Biochemist: Which surface of this Bacillota glycosyltransferase does our 73-residue minibinder cover?

The target is: MRRGTMSVVGYKGYSVLMSVYHKEKPEYLKQAIESIQAQTLSTNDFVLVCDGPLNGPLDSIIAAKQQEMGESLNVVRLAKNGGLGNALNEGIKHCKNELVARMDSDDIAYVQLRPVQGF

The starting binder is: MPKKGLPLPEIKKLLKDLGLEEAKSIEELREKVERLRKIAKEEGGSVELFIMIDENGRLNYFIKFKRPRKRRQ

This is the structural model for those sequences.
């Protein structure tokens, strides 16, 4: 929790929940993660579930994103491919926020908080 | 070549060109998203819009640009 003299106006956090498995295209996964990184309203809790063992290209992208995002990216690795529903059920347990934005590993997202401007 | 949906750089350009952040009502937002959906459909994709109002009354929205349907569950 940050401390300071500023009033924190109703800011809400959200988590991203994404599952990926070995057949996903590396470039699609990269763009999916980058779409969240590019937001002005970004998340500090991106839960990425690896639904079974992946492959070299996918693991390389995840490793690079881990370096860029640090603790904001939480990688949950499952030993076997149990399917999307199982992966999401496991991943939701790691989400730190009540609001969860579910993304497929090949989706591109845009998230906007509409500002409330005084007159 | 099979359709692949809209890639991230094109989406960024479309969002800027359509002035999505300048929408002043939910109805205007839906109109802009409908334009995005038509463009995405030409590339085999689709667009989903989720609108949420937080406890402070602020409007939040989440737009997903989906790629062409794959053969998985």
């Amino acid at each position: 929790m940050r401390r300071g003299t500023m009033s924190v106006v109703g800011y809400k956090g959200y988590s991203v929940l994404m599952s990926v498995y070995h057949k996903e295209k590396p470039e699609y996964l990269k763009q999916a993660i980058e779409s969240i990184q590019a937001q002005t309203l970004s998340t500090n809790d991106f839960v990425l579930v690896c639904d079974g063992p992946l492959n070299g290209p996918l693991d390389s992208i995840i490793a690079a994103k881990q370096q860029e995002m640090g603790e904001s990216l939480n990688v949950v690795r499952l030993a076997k491919n149990g399917g999307l529903g199982n992966a999401l059920n496991e991943g939701i347990k790691h989400c730190k926020n009540e609001l969860v934005a579910r993304m497929d590993s090949d989706d591109i997202a845009y998230v906007q908080l509409r500002p409330v401007q005084g007159f | 070549m099979p359709k692949k949906g809209l890639p991230l750089p094109e989406i960024k350009k479309l969002l800027k060109d359509l002035g999505l952040e300048e929408a002043k009502s939910i109805e205007e937002l839906r109109e802009k998203v409908e334009r995005l959906r038509k463009i995405a459909k030409e590339e085999g994709g689709s667009v989903e819009l989720f609108i949420m109002i937080d406890e402070n009354g602020r409007l939040n929205y989440f737009i997903k640009f989906k790629r062409p349907r794959k053969r998985r569950q």

Structural biologist: It covers a largely hydrophobic patch, including target A101, M103, I108, Y110 and V111, bordered by the acidic D104 and D107. The binder's second strand makes backbone hydrogen bonds along target I108 to R114, while its first helix rests against the target helix carrying Q31. All structures and outcomes here come from computer predictions, with nothing measured in a lab.

Biochemist: What does K24R do, in a binder loop?

Structural biologist: It is expected to hurt badly. Binder K24 has no consistent target partner, yet with arginine the binder cannot be placed reliably. The positive charge is preserved, and the contacts don't explain the loss.

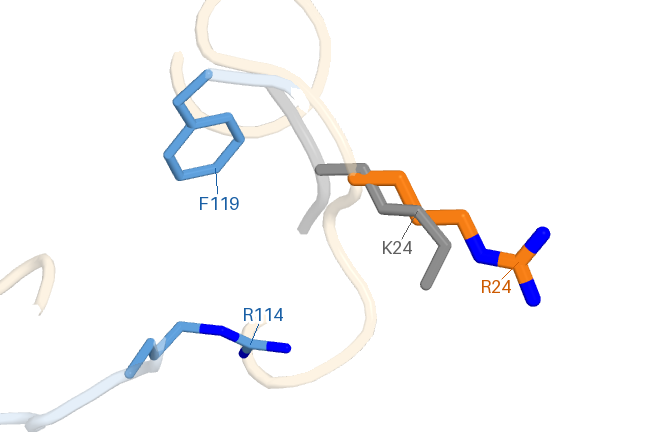
Binder K24R near target R114 and F119, with the old side chain gray, the new one orange and target residues blue. Throughout, dashed lines are the polar contacts of just the one model drawn; the text counts only contacts that most of the models share.

Biochemist: And R67Q, in the loop after the second strand?

Structural biologist: Predicted affinity decreases sharply. Binder R67 lies against target Y28 and D106, hydrogen bonding to Q31 and the D106 backbone. With glutamine, no dependable binding arrangement emerges. The shorter, neutral side chain probably cannot bridge those partners.

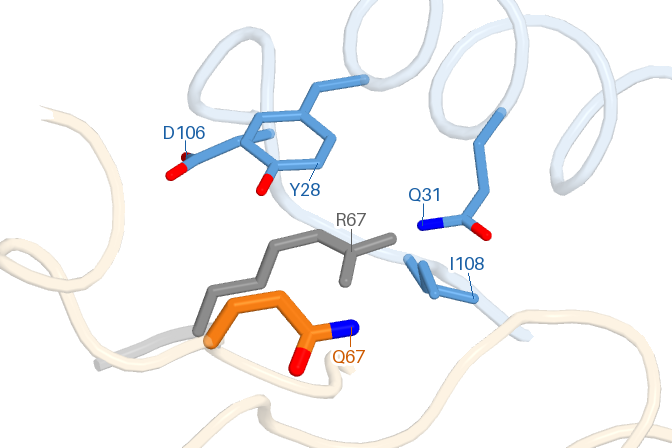
Binder R67Q with target Y28, Q31, D106 and I108.

Biochemist: What about L59G, within the second strand?

Structural biologist: Predicted affinity is essentially unchanged, so the starting binder stays. Binder L59 leans on target R114 and pairs with its backbone, whereas glycine only grazes that region. Meanwhile, binder F50 gains contact with target M6, and binder I51 gains backbone hydrogen bonds to target M6 and V8, which may compensate.

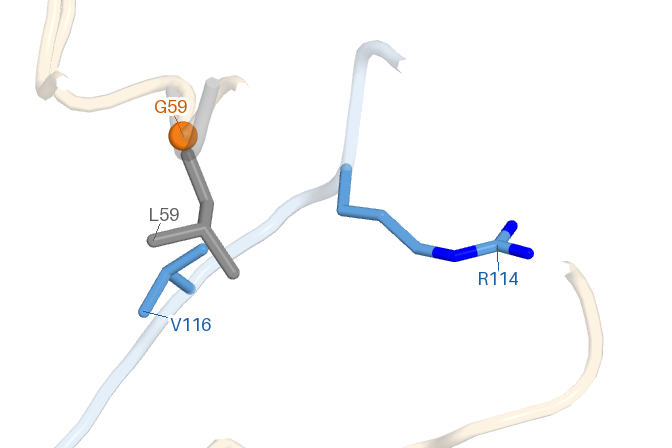
Binder L59G near target R114 and V116, with the old binder overlaid on the new pose.

Biochemist: How does P7I fare, just before the first helix?

Structural biologist: The modelled interaction gets much weaker. Either residue only brushes target Q31 and I108, but the binder shifts and its L8 stops packing against target Q31. Proline's rigid ring may help position the start of the helix.

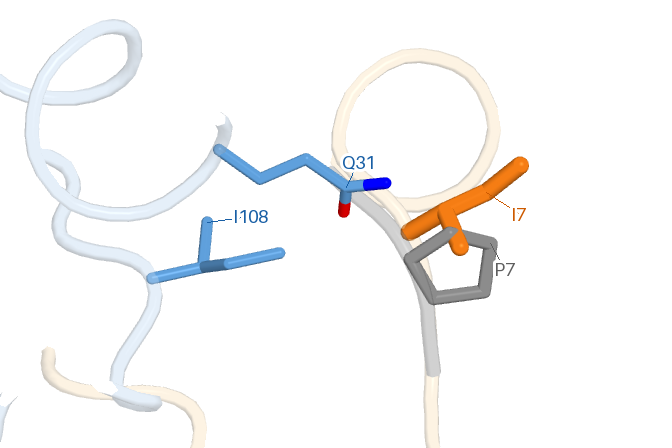
Binder P7I beside target Q31 and I108.

Biochemist: And K12W, within that helix?

Structural biologist: It is expected to hurt greatly. Binder K12 hardly reaches target A38, and with tryptophan the binder's placement becomes uncertain. A bulky ring may fit poorly where flexible lysine sits, though that faint contact offers little evidence.

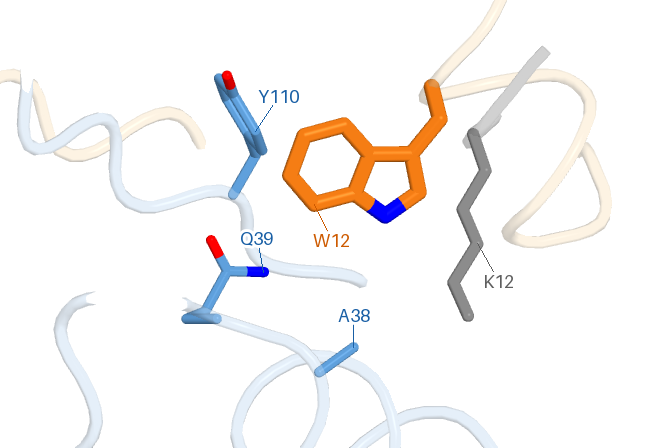
Binder K12W with target A38, Q39 and Y110.

Biochemist: What happens with F62M, in the second strand?

Structural biologist: Predicted affinity decreases steeply. Binder F62 nestles among target A101, M103, A109 and V111. Methionine keeps all but M103, while the binder moves and its L8 loses its hold on target Q31 and E34. In this sequence, exchanging the ring for a flexible chain seems to unsettle distant contacts too.

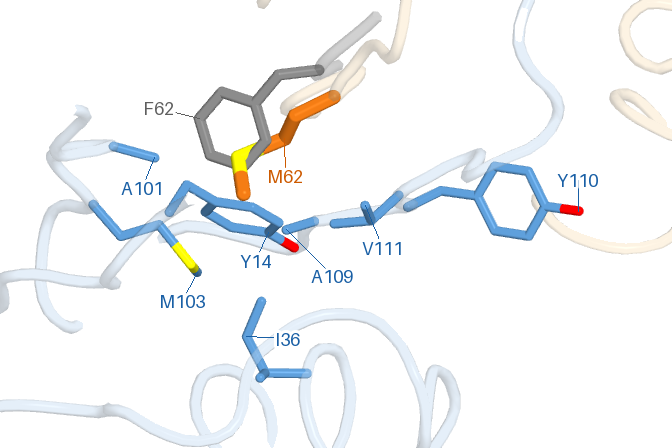
Binder F62M among target A101, M103, A109 and V111.

Biochemist: And next door, Y61A?

Structural biologist: The modelled interaction gets far weaker. Alanine keeps the backbone hydrogen bond with target Q112 but loses tyrosine's packing against Y110 and Q112. Binder L8 also loses contacts, although binder E21 and E55 gain some. Backbone pairing apparently cannot make up for the missing ring.

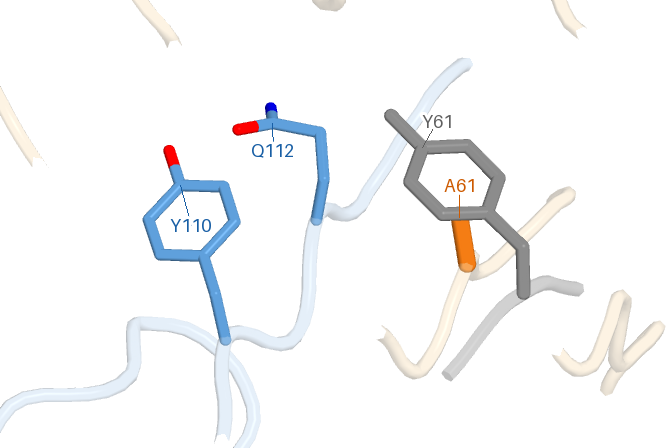
Binder Y61A beside target Y110 and Q112.

Biochemist: What about I11P in the first helix, with R58K and N60L in the second strand?

Structural biologist: Together they are expected to hurt. Binder P11 still meets target I108. Binder K58 and L60 both stay against target L113, adding R114 and V111 respectively, but the arginine's hydrogen bond to the target G10 backbone disappears. Despite gains elsewhere, binder L8 loses target Q31 and E34. Proline could distort the helix, but this design doesn't separate the mutations.

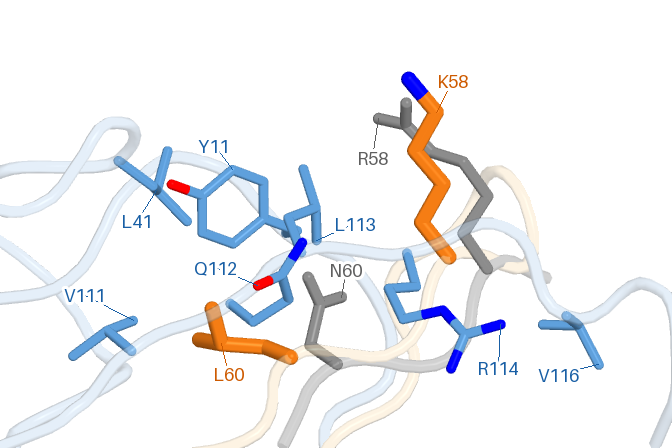
Binder R58K and N60L near target V111, L113 and R114, with the old binder overlaid on the new pose.

Biochemist: How about L20I, in the loop after the first helix?

Structural biologist: Predicted affinity increases, making this the best design so far, and L20I is carried forward. Binder L20 rests on target Y110, whereas isoleucine only skims Y110 and R114. Lighter contact doesn't explain the gain. Branching closer to the backbone might favor a useful loop shape.

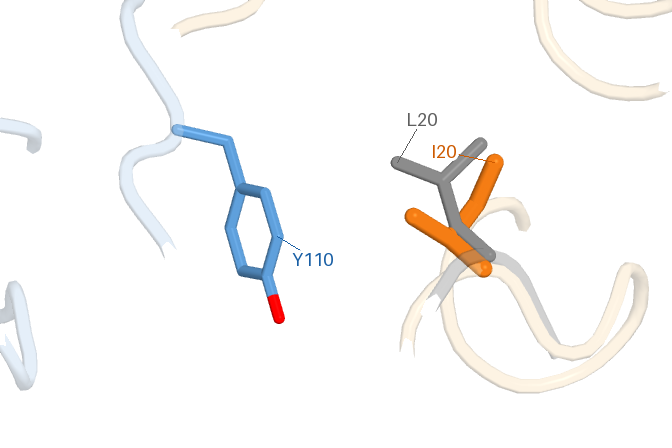
Binder L20I beside target Y110.

Biochemist: From there, what do I20V and the strand mutations F50Y and F65Y do?

Structural biologist: The modelled interaction gets much weaker. Binder V20 retains only a glancing contact with target R114, and binder Y50 loosens phenylalanine's packing against target M6. Binder Y65 keeps the packing and backbone bond with target I108, but binder L8 and I11 lose contacts. The smaller valine or the added polar hydroxyls could be responsible.

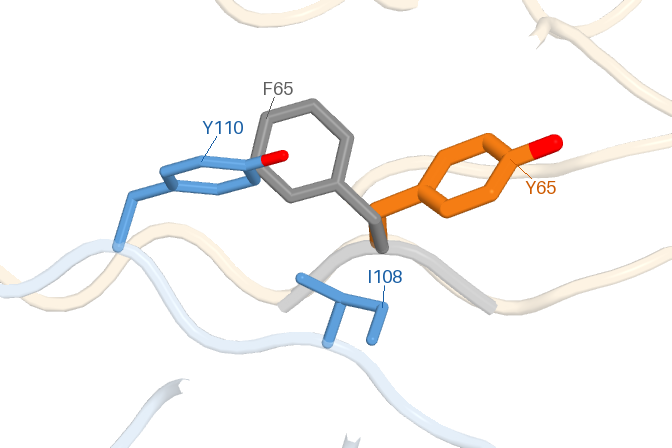
Binder F65Y with target I108 and Y110.

Biochemist: And R58K, F62D and K64R, all on the second strand?

Structural biologist: Predicted affinity decreases greatly. Beforehand, binder R58 touches target L113 and V116, binder F62 fills the hydrophobic patch, and binder K64 meets target D107 and hydrogen bonds to the R102 backbone. Afterwards there is no trustworthy pose. Burying a charged aspartate is a plausible cause, though the other mutations may contribute.

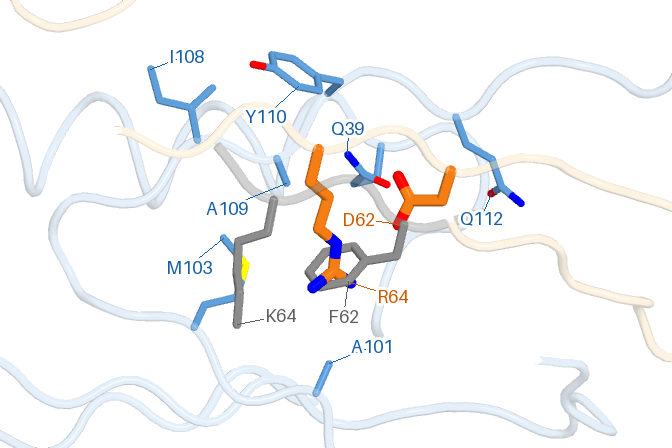
Binder F62D and K64R near target A101, M103, I108 and A109.

Biochemist: What does F62L do alone?

Structural biologist: It is expected to hurt. Leucine makes only faint contact with target A101, A109, Y110 and V111, and misses M103. Being hydrophobic seems insufficient here, perhaps because leucine lacks the reach to cover the patch.

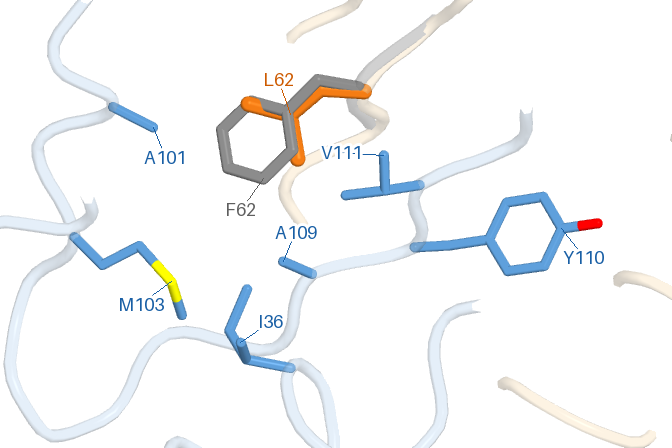
Binder F62L among target A101, M103, A109 and V111.

Biochemist: What about K24R and F62M together, with I20 in place?

Structural biologist: The modelled interaction gets stronger, and both join the best design so far. Binder R24 has no stable partner, where lysine just brushes target Q117. In a shifted pose, binder M62 reaches target M103 as well as A101 and V111. Binder I20 settles against target Y110, while binder Y61 leaves target R114.

Each mutation alone is strongly unfavorable in the starting binder, so context evidently matters. Keeping contact with target M103 fits the pattern at binder position 62, but neither mutation can take sole credit.

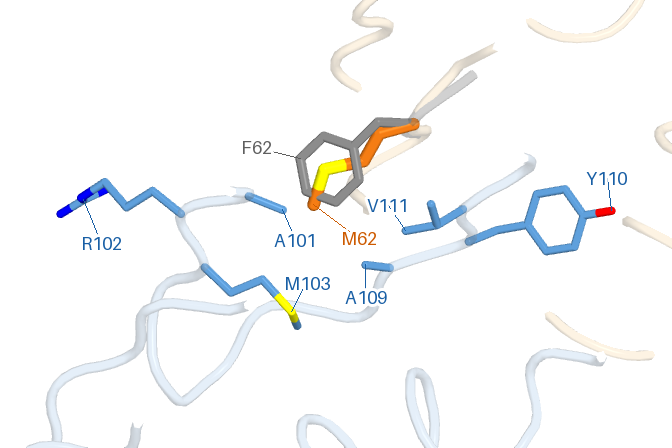
Binder F62M near target A101, M103 and V111, with the old binder overlaid on the new pose.

Biochemist: How does I53L, in the first strand, fare with R67I?

Structural biologist: The pair is expected to hurt severely. Binder I53 has no lasting target contact, while isoleucine at 67 cannot supply arginine's hydrogen bonds to target Q31 and D106. The complex is no longer predicted with confidence. Given R67Q, losing arginine is the likelier cause.

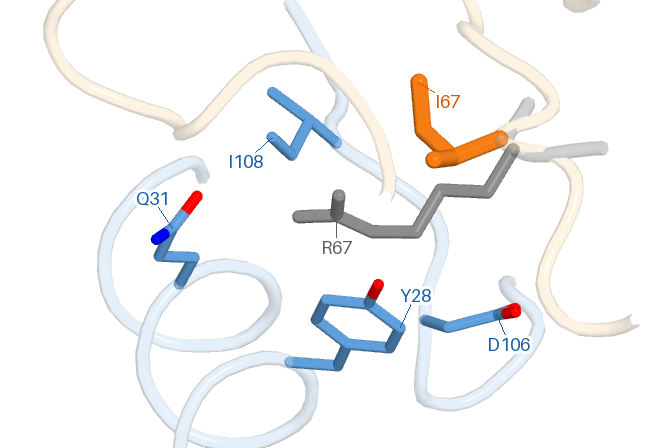
Binder R67I near target Y28, Q31 and D106, with the variant overlaid on the earlier design's pose.

Biochemist: And K4R near the amino terminus, with I63A in the second strand?

Structural biologist: Predicted affinity decreases sharply. Binder K4 scarcely meets target Y28, but binder I63 both presses against target Y110 and pairs with its backbone. The mutant has no reliable placement. Trimming isoleucine may remove important hydrophobic support, although K4R cannot be excluded.

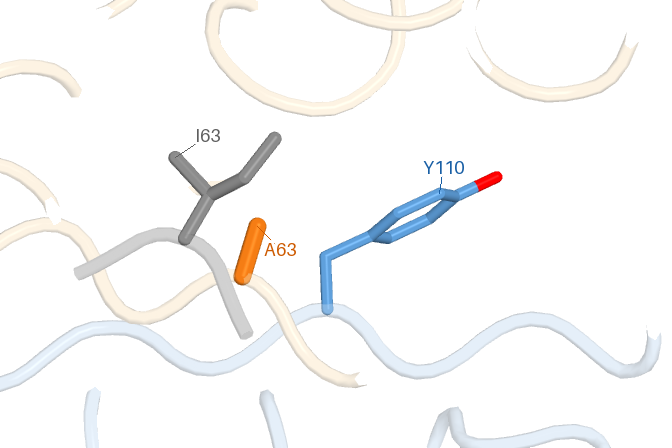
Binder I63A beside target Y110.

Biochemist: What do I11V, F50M and N60M do, across the first helix and both strands?

Structural biologist: They are expected to help, and all are kept. Binder V11 preserves the contact with target I108, and position 50 has no consistent partner before or after. Binder N60 touches target L113 and hydrogen bonds to the R114 backbone; methionine instead lies among target Y14, L99, A101 and V111.

The binder shifts, bringing its I26 onto target F119 and its D54 against target L99, near the similarly charged E98. Broader hydrophobic burial plausibly helps, though no design isolates N60M.

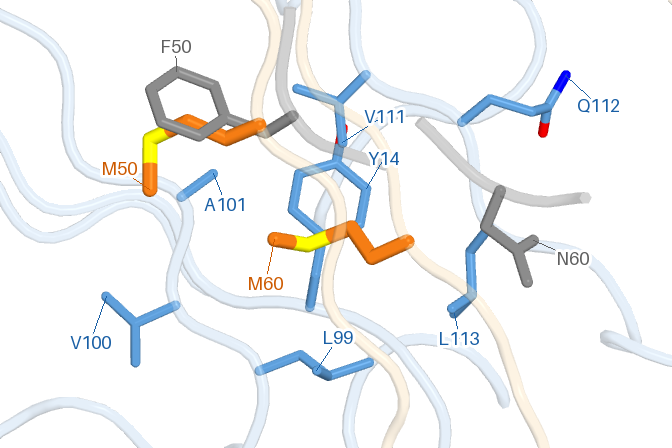
Binder N60M and F50M with target Y14, L99, A101 and V111.

Biochemist: What about the loop mutation A23D, with D54Q and R58K in the strands?

Structural biologist: The modelled interaction gets weaker. Binder D23 makes a backbone hydrogen bond to target R114, which alanine only grazes. Binder Q54 leaves target E98 and L99 to bond with the target K12 backbone, and binder K58 trades target L113 for Y11. Binder M60 gains target L113 but loses A101. The altered packing may outweigh relief from charge repulsion, with no single mutation clearly responsible.

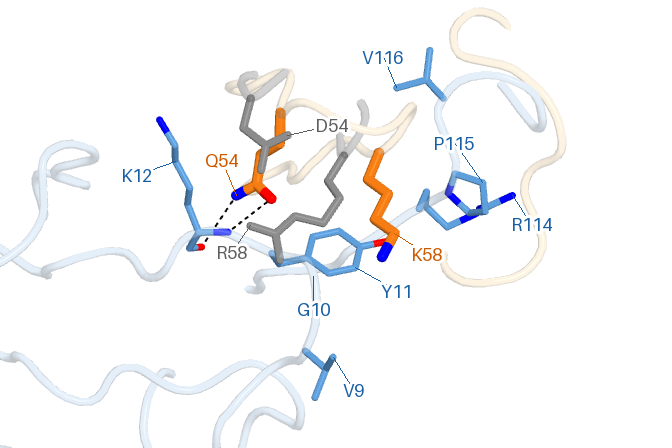
Binder R58K and D54Q near target Y11, K12 and R114, with the old binder overlaid on the new pose.

Biochemist: Which design comes out best overall?

Structural biologist: The one carrying I11V, L20I, K24R, F50M, N60M and F62M. Its modelled interaction is far stronger than the starting binder's, and its interface is confidently predicted.

Its sequence is: MPKKGLPLPEVKKLLKDLGIEEARSIEELREKVERLRKIAKEEGGSVELMIMIDENGRLMYMIKFKRPRKRRQ

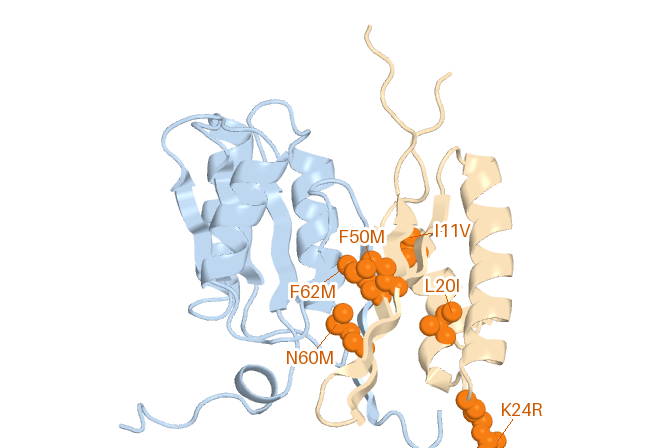
The whole final complex, with the target pale blue, the binder pale orange and side chains that differ from the start as orange spheres.

Biochemist: So what does this target want from a binder?

Structural biologist: The predictions favor a strand paired with the backbone of target I108 to V116, with large hydrophobic side chains at binder Y61, I63 and F65 covering target Y110 and I108. Binder position 62 does best with a nonpolar side chain reaching target M103, either phenylalanine or methionine depending on context. Methionine at binder position 60 appears to suit the adjoining patch around target Y14 and L99.

Around that core, the favored design keeps binder L8 against target Q31, isoleucine at binder position 20, and binder K66 in salt bridges with target D104 and D107. Binder position 67 favors arginine, with its hydrogen bonds to target Q31 and D106.

The predictions argue against replacing binder R67 or P7, stripping the ring from 61, or placing leucine at 62 or tryptophan at 12. Aspartate at 62, alanine at 63 and proline at 11 also look risky, though each appears only alongside other mutations.